# Mutating a nanobody against a DinB-like domain protein

The target is a DinB-like domain-containing protein from Chloroflexi bacterium 54-19, possibly a single domain of it. The modelled site is mostly helical and joins residues near the start of the chain with a stretch near its end. The binder is a 124-residue nanobody (VHH). All structures and outcomes here are computed predictions, not assay measurements.

Target sequence: MSEDAVERLMVKSFTTFIINSIEGVMKCLDGFDEQQLNWRPPAAESNSLYVIANHVLQNSQENLLKILGGQATSELPIKGISREEIFSAQGNSPQLLYKEWQVLKQEIIRQLNGLSDKELNREIEHPRRGCITVHDILLAVTSHMAEHLGHAELTRDMVKRI

Starting nanobody: EVQLVESGGGLVQPGGSLRLSCAASGRISSVFIMGWYRQAPGKGRELVAGISSADGLTGYADSVKGRFTISRDNAKNTLYLQMNSLRPEDTAVYYCAFLMISPRPRSASFFHYWGQGTLVTVSS

A model of the two together, with the target as the first chain:
């Protein structure tokens, strides 16, 4: 066990929780064909598995690498797309998203491993939430990814029954 | 709601050992970190040891590293703190605490459930 891991319990806990949630979302795409990946539940404003997976990749990149980490848009590991593009996205295979996740996961881990618990109170200007702390960003992302995991799991279970 | 009940405190000589237990009851599905805190007379409450619910990663205050071990028994919903090589400065009330995430749409917050505490006195 590395010295850094022992001394950074809160940040490591956030990191593990976030990574596990996103991996759970990605696993919900396993074994489905194009029609299944893009299927939407029979409810207004529902999202397909493909949309949900795309969204968690884009949202985590923006919050953890761009906003928290200060990385320039041109240096981000996956291409950013607009909110409208995310929520209209379709794909014929999950393979692009798996590849994007592999690269993004490594960068998220690197970014968060560079933090100590002492930095949790550092303030950052968030484009939509104003001045908030690193702790606030991590907690918001943790909660958001868990919410989408639940949506993805329900949608996967529905797709399996049709 | 969660209830936490500590036990295992007492009077011990320097160099001795104690094992603290924290029995948890109620709904614990949203636990983020399970921890032991202590509060010495006239001092603030400090984190002594914690364990992540997600992967079991542990963390310790520098003052107790190598002497204290946190562990859990998921079947019994019980958190333990094994305290070895006790010193007079370890004298404190020890509290079990579970850090919870309150999941809400578009906002989340942390809150703690606390036990009542158990007194550890290391005589010297």
């Amino acid at each position: 066990m590395s010295e850094d891991a022992v001394e950074r319990l809160m940040v490591k806990s956030f990191t593990t929780f976030i990574i596990n949630s996103i991996e759970g979302v990605m696993k919900c795409l396993d074994g489905f064909d194009e029609q299944q990946l893009n299927w939407r539940p029979p409810a207004a404003e529902s999202n397909s598995l493909y949309v949900i997976a795309n969204h968690v990749l884009q949202n985590s990149q923006e919050n953890l690498l761009k906003i928290l980490g200060g990385q320039a848009t041109s240096e981000l590991p996956i291409k950013g797309i607009s909110r409208e593009e995310i929520f209209s996205a379709q794909g014929n295979s999950p393979q692009l998203l798996y590849k994007e996740w592999q690269v993004l996961k490594q960068e998220i881990i690197r970014q968060l491993n560079g933090l100590s618990d002492k930095e949790l109170n550092r303030e950052i200007e968030h484009p939509r939430r104003g001045c908030i702390t690193v702790h606030d960003i991590l907690l918001a992302v943790t909660s958001h990814m868990a919410e989408h995991l639940g949506h993805a799991e329900l949608t996967r279970d529905m797709v399996k029954r049709i | 709601e969660v209830q936490l009940v500590e036990s295992g405190g007492g009077l011990v000589q320097p160099g001795g050992s104690l094992r603290l237990s924290c029995a948890a009851s109620g709904r614990i599905s949203s636990v983020f970190i399970m921890g032991w805190y202590r509060q010495a007379p006239g001092k603030g409450r400090e984190l002594v040891a914690g364990i992540s619910s997600a992967d079991g990663l542990t963390g310790y205050a520098d003052s107790v590293k190598g002497r204290f071990t946190i562990s859990r028994d998921n079947a019994k919903n019980t958190l333990y703190l094994q305290m070895n090589s006790l010193r007079p400065e370890d004298t404190a009330v020890y509290y079990c605490a579970f850090l919870m995430i309150s999941p809400r749409p578009r906002s989340a917050s942390f809150f703690h459930y606390w036990g009542q505490g158990t007194l550890v006195t290391v005589s010297s």

Numbering is sequential along each chain, not by an antibody scheme. The site has a hydrophobic patch formed by target Leu9, Met10, Phe14, Phe17 and Leu139, with polar Lys12, Ser13 and Thr16 alongside. Each variant is made from, and compared with, the best design so far, called the working design.

## CDR3 and CDR1 around the hydrophobic patch

A108Y replaces a CDR3 alanine that rests against target Leu139. Computed against the working design, the mutation is strongly negative for binding. The variant has no reliable pose, so the tyrosine's contacts are unknown. A space that suits a methyl group probably cannot take an aromatic ring.

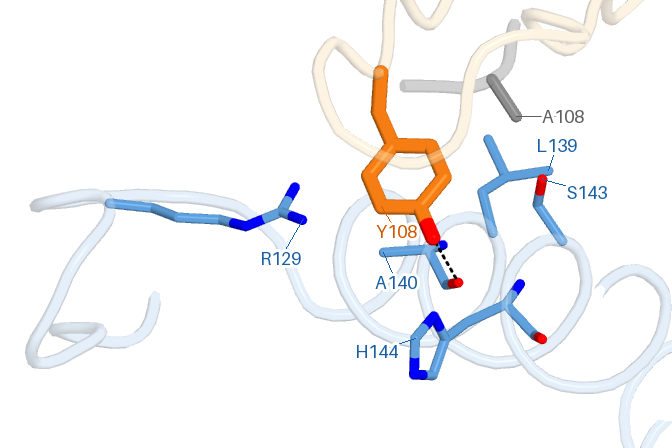
A108Y, with the old side chain in gray, the new one in orange, and target residues including Leu139, Ala140 and Ser143 in blue. Dashes in these pictures mark polar contacts in a single prediction; the discussion ignores those that don't recur across predictions.

S30E puts a negative charge on a CDR1 position whose serine has no consistent contact with the target. The prediction is a probable impairment. The variant cannot be placed with confidence, and the contacts do not explain the loss.

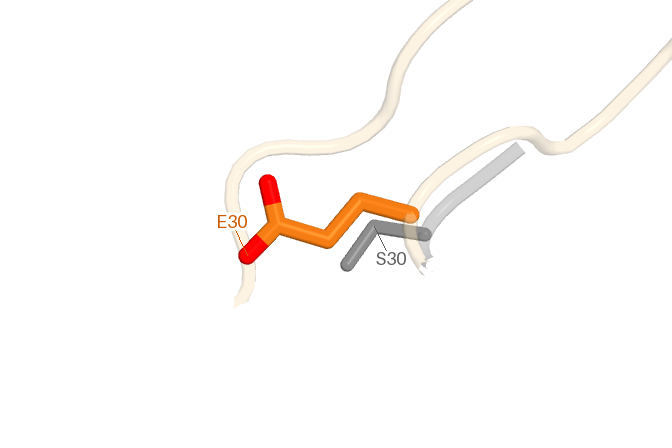
S30E, with no target residue near enough to be drawn.

I33F changes a CDR1 isoleucine lying against target Leu9 and Met10. Relative to the working design, it makes the predicted interaction much weaker. No dependable pose emerges. Both side chains are hydrophobic, so the likely problem is the size and flat shape of the ring.

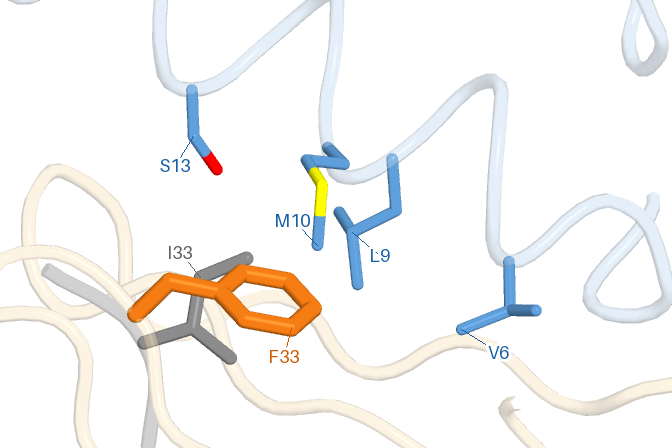
I33F beside target Val6, Leu9, Met10 and Ser13.

## CDR2 along the N-terminal helix

G59T adds a side chain to a CDR2 glycine that only grazes target Val6 and Leu9. Predicted affinity after the mutation is reduced. The binding geometry becomes uncertain. A branched threonine may crowd the target or disfavor a backbone shape that glycine allows.

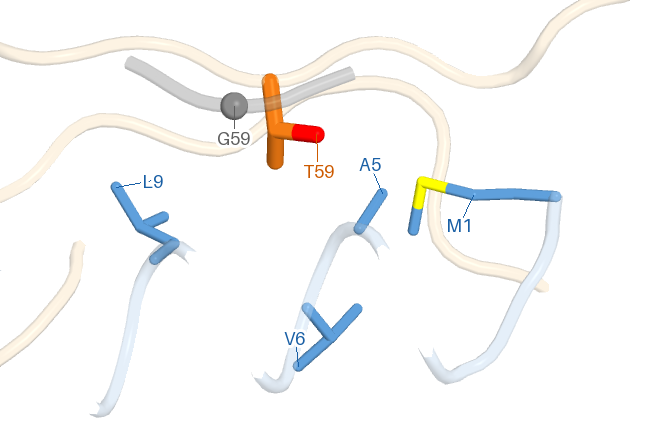
G59T beside target Met1, Ala5, Val6 and Leu9.

L57P replaces a CDR2 leucine that contacts target Leu9 and Lys12. Modelled affinity stands far above that of the working design, and the mutation is carried forward. Pro57 keeps the Lys12 contact but gives up Leu9, and binder Asp55 loses its hydrogen bond to target Thr16. Lost contacts do not explain a gain. Proline restricts the backbone, however, and may hold CDR2 in a shape that suits the helix.

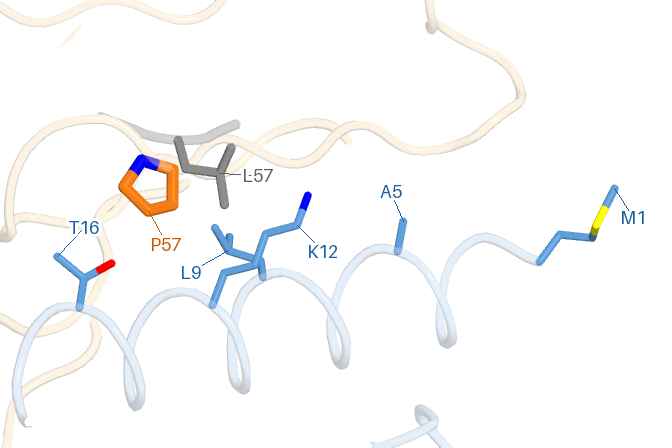
L57P with target residues including Leu9, Lys12 and Thr16.

S52N alters the CDR2 serine that hydrogen-bonds to target Ser13. Grafting it onto the working design greatly loosens the predicted grip. The variant settles into no clear pose. Asparagine can also form hydrogen bonds, but its amide probably needs more room than this close approach offers.

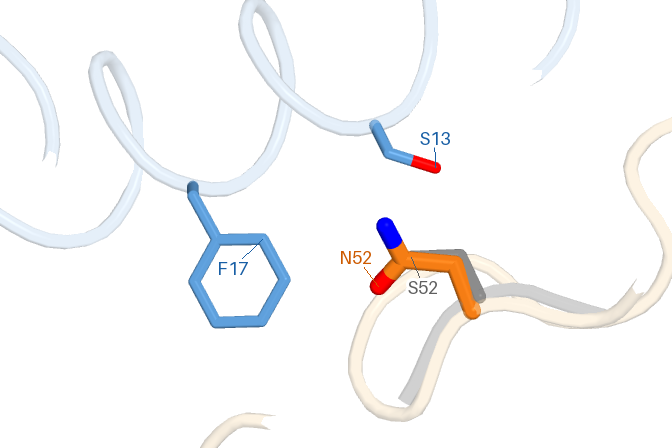
S52N laid onto the earlier design's pose, with target Ser13 and Phe17.

## The CDR3 periphery and the CDR1 aromatic contact

S107H changes a CDR3 serine that makes no lasting contact with the target. The computed outcome is positive for binding, and S107H joins L57P in the working design. His107 has no steady contact either. Elsewhere, binder Ser52 now nestles against target Ser13, the backbone of binder Tyr60 hydrogen-bonds to target Glu7, and binder Lys65 lies against the same glutamate. The benefit therefore seems indirect, perhaps a small change in how the nanobody sits.

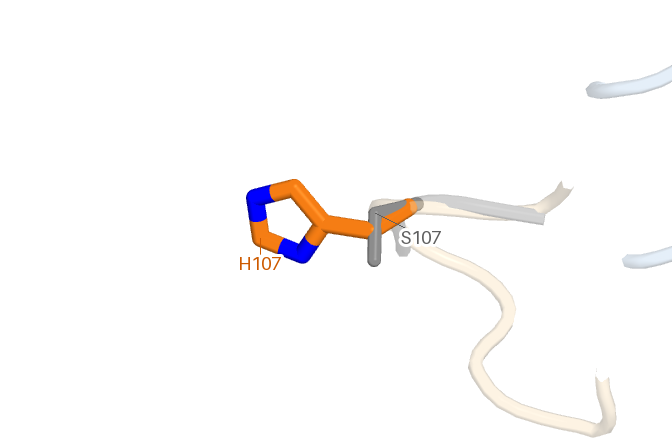
S107H, with no target residue within drawing range.

F32L replaces the CDR1 phenylalanine seated among target Met10, Ser13, Phe14 and Phe17. A large impairment is the probable result in the model. No trustworthy pose is found. Leucine stays hydrophobic but likely lacks the broad face needed to span the methionine and the target's aromatic rings.

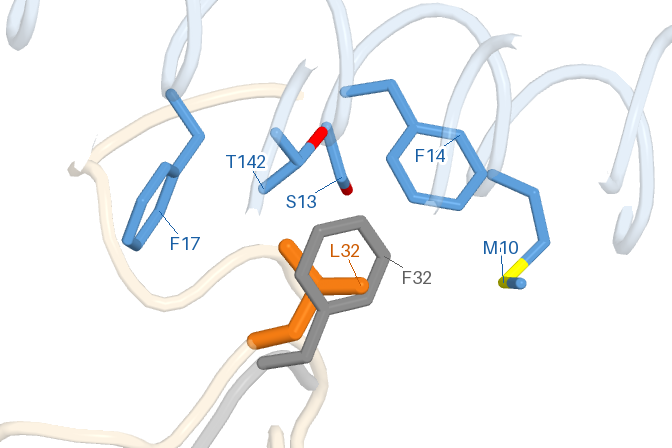
F32L with target residues including Met10, Ser13, Phe14 and Phe17.

## CDR2 at target Lys12 and Ser13

P57E replaces the proline, which in the working design now touches target Lys12 and Thr16. The mutation makes the modelled interaction much weaker. Glu57 contacts Lys12, but no salt bridge appears despite their opposite charges. Binder Ser52 trades packing for a hydrogen bond to target Ser13, and binder Asp55 again touches and hydrogen-bonds to target Thr16. Meanwhile, backbone hydrogen bonds from binder Thr58 to target Lys12 and from binder Tyr60 to target Glu7 disappear. The loop geometry supported by proline seems to matter more than the recovered side-chain bonds.

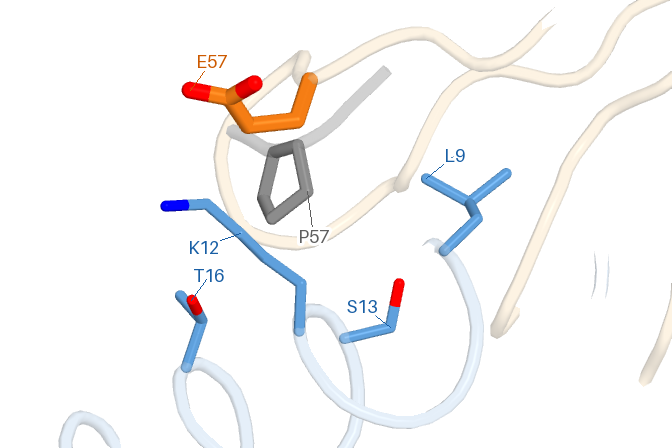
P57E beside target Leu9, Lys12, Ser13 and Thr16.

S52N recurs, now with His107 present and the serine pressed against target Ser13. Predicted affinity is sharply reduced. The pose is again unresolved, and the same result in both backgrounds suggests that space at position 52 is tight.

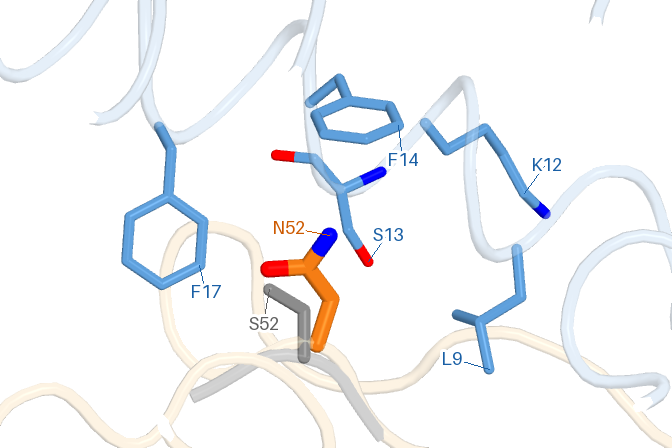
S52N laid onto the earlier design's pose, with target residues including Lys12, Ser13 and Phe17.

## Around target Met10, Phe14 and Phe17

F110Y adds a hydroxyl to the CDR3 phenylalanine that bridges both parts of the site, touching target Met10, Phe14, His135 and Leu139. Computed affinity stands far below that of the working design. Tyr110 gains a hydrogen bond to His135 but loses Phe14, and the pose shifts. Binder Ile101 reaches target Thr142, while the backbone bonds of binder Thr58 and Tyr60 are lost, along with the contact between binder Lys65 and target Glu7. Accommodating the polar hydroxyl probably pulls the wider interface out of register.

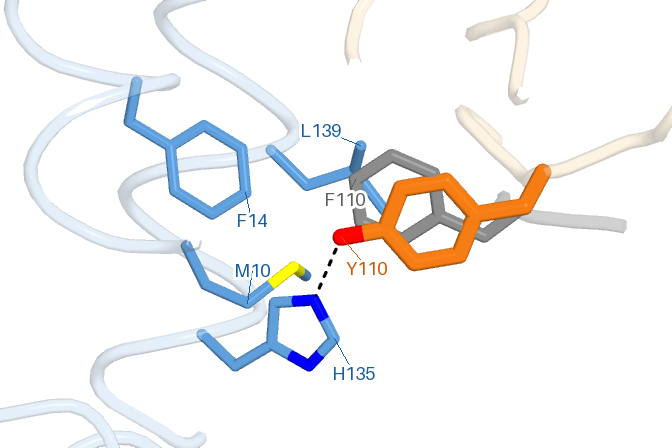
F110Y among target Met10, Phe14, His135 and Leu139.

S53R changes a CDR2 serine that just brushes target Phe17. Added to the working design, it is expected to loosen the grip greatly. The model gives no firm placement. A long, charged arginine may be hard to fit beside this aromatic surface.

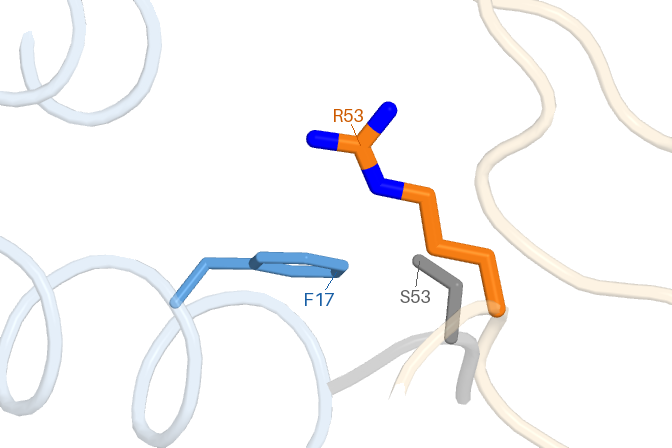
S53R beside target Phe17.

L99F enlarges a CDR3 leucine in contact with target Met10. The computed outcome is strongly negative for binding. No reliable complex is obtained. Binder Phe32, Ile33 and Phe110 already surround that methionine, so another ring probably overfills the space.

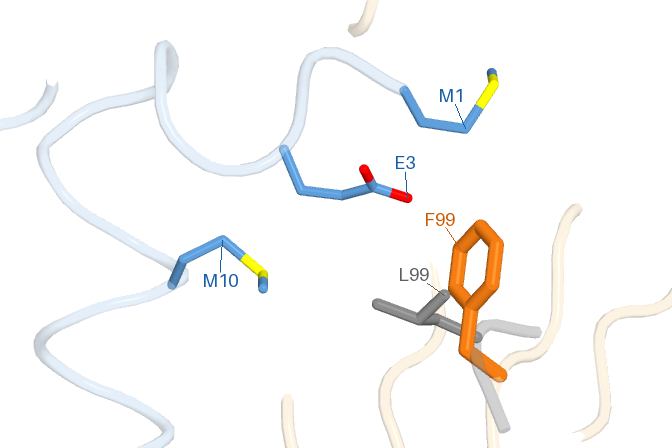
L99F laid onto the earlier design's pose, with target Met1, Glu3 and Met10.

## CDR2 and CDR1 facing target Leu9 and Met10

P57F puts an aromatic side chain in place of the proline lying against target Lys12 and Thr16. The model points to a probable impairment. Phe57 touches target Leu9 and Lys12, as the original leucine did. Binder Asp55 gains a salt bridge to Lys12 and a hydrogen bond to Thr16, and binder Ser52 switches from packing to hydrogen bonding with target Ser13. As with glutamate, the backbone bonds of binder Thr58 and Tyr60 vanish. This again suggests a role for loop shape, with hydrophobic contact perhaps making the loss smaller than for P57E.

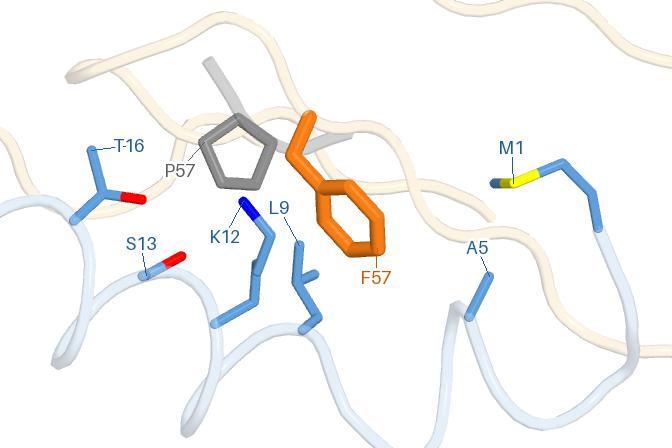
P57F with target residues including Leu9, Lys12, Ser13 and Thr16.

G50F replaces a CDR2 glycine in marginal contact with target Leu9. Relative to the working design, it makes the predicted interaction far weaker. The variant's position on the target is uncertain. The absence of a side chain here may be what lets the helix approach.

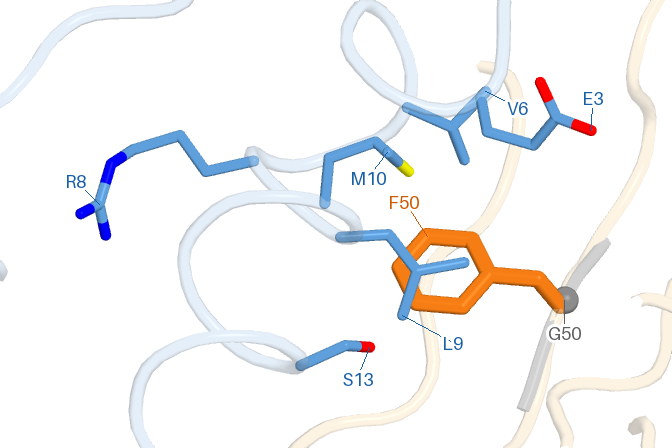
G50F laid onto the earlier design's pose, with target residues including Val6, Leu9 and Met10.

F32Y adds a hydroxyl to the CDR1 ring that contacts target Met10, Ser13, Phe14 and Phe17. Modelled affinity is greatly reduced. There is no dependable pose to inspect. Together with F32L, the result suggests that this spot needs a full aromatic ring and has neither room nor a partner for a polar tip.

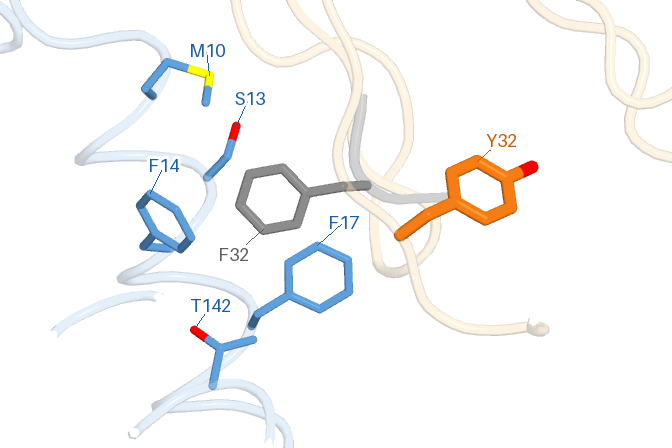
F32Y with target residues including Met10, Ser13, Phe14 and Phe17.

## The whole interface

The best design is L57P/S107H, which is predicted to bind far better than the starting nanobody. Its interface is modelled with moderate confidence.

Final nanobody: EVQLVESGGGLVQPGGSLRLSCAASGRISSVFIMGWYRQAPGKGRELVAGISSADGPTGYADSVKGRFTISRDNAKNTLYLQMNSLRPEDTAVYYCAFLMISPRPRHASFFHYWGQGTLVTVSS

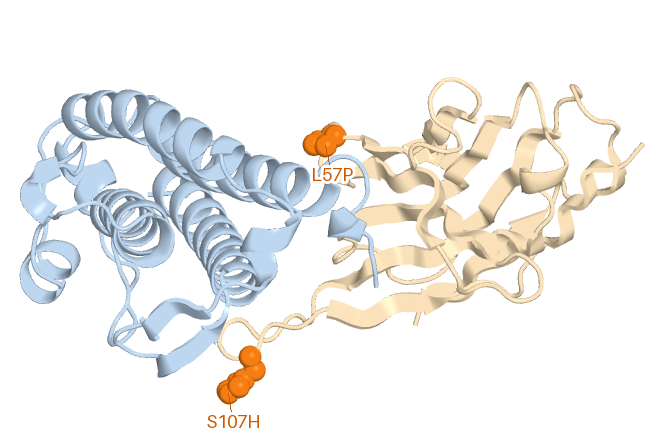
The final complex, with the target in pale blue, the binder in pale orange and the side chains from L57P/S107H as orange spheres.

The predictions favor a closely fitted hydrophobic core around target Met10. In the binder, this means phenylalanine at positions 32 and 110, aliphatic Ile33 and Leu99, and a small Ala108 against target Leu139. CDR2 does best with proline at 57, glycine at 50 and 59, and serine at 52 and 53. Histidine is favored over serine at 107, apparently indirectly.

Polar contacts complete the modelled interface. The backbones of binder Thr58 and Tyr60 bond to target Lys12 and Glu7, respectively, binder Lys65 forms a salt bridge with Glu7, and binder Tyr37 and His112 hydrogen-bond to target Glu3. None of these binder positions is tested by mutation.

The predictions disfavor extra bulk where the nanobody approaches the helices, hydroxyls on the core phenylalanines, leucine at 32 and glutamate at 30. They also disfavor mutations that gain a side-chain hydrogen bond or salt bridge at the cost of the backbone bonds along the target's N-terminal segment.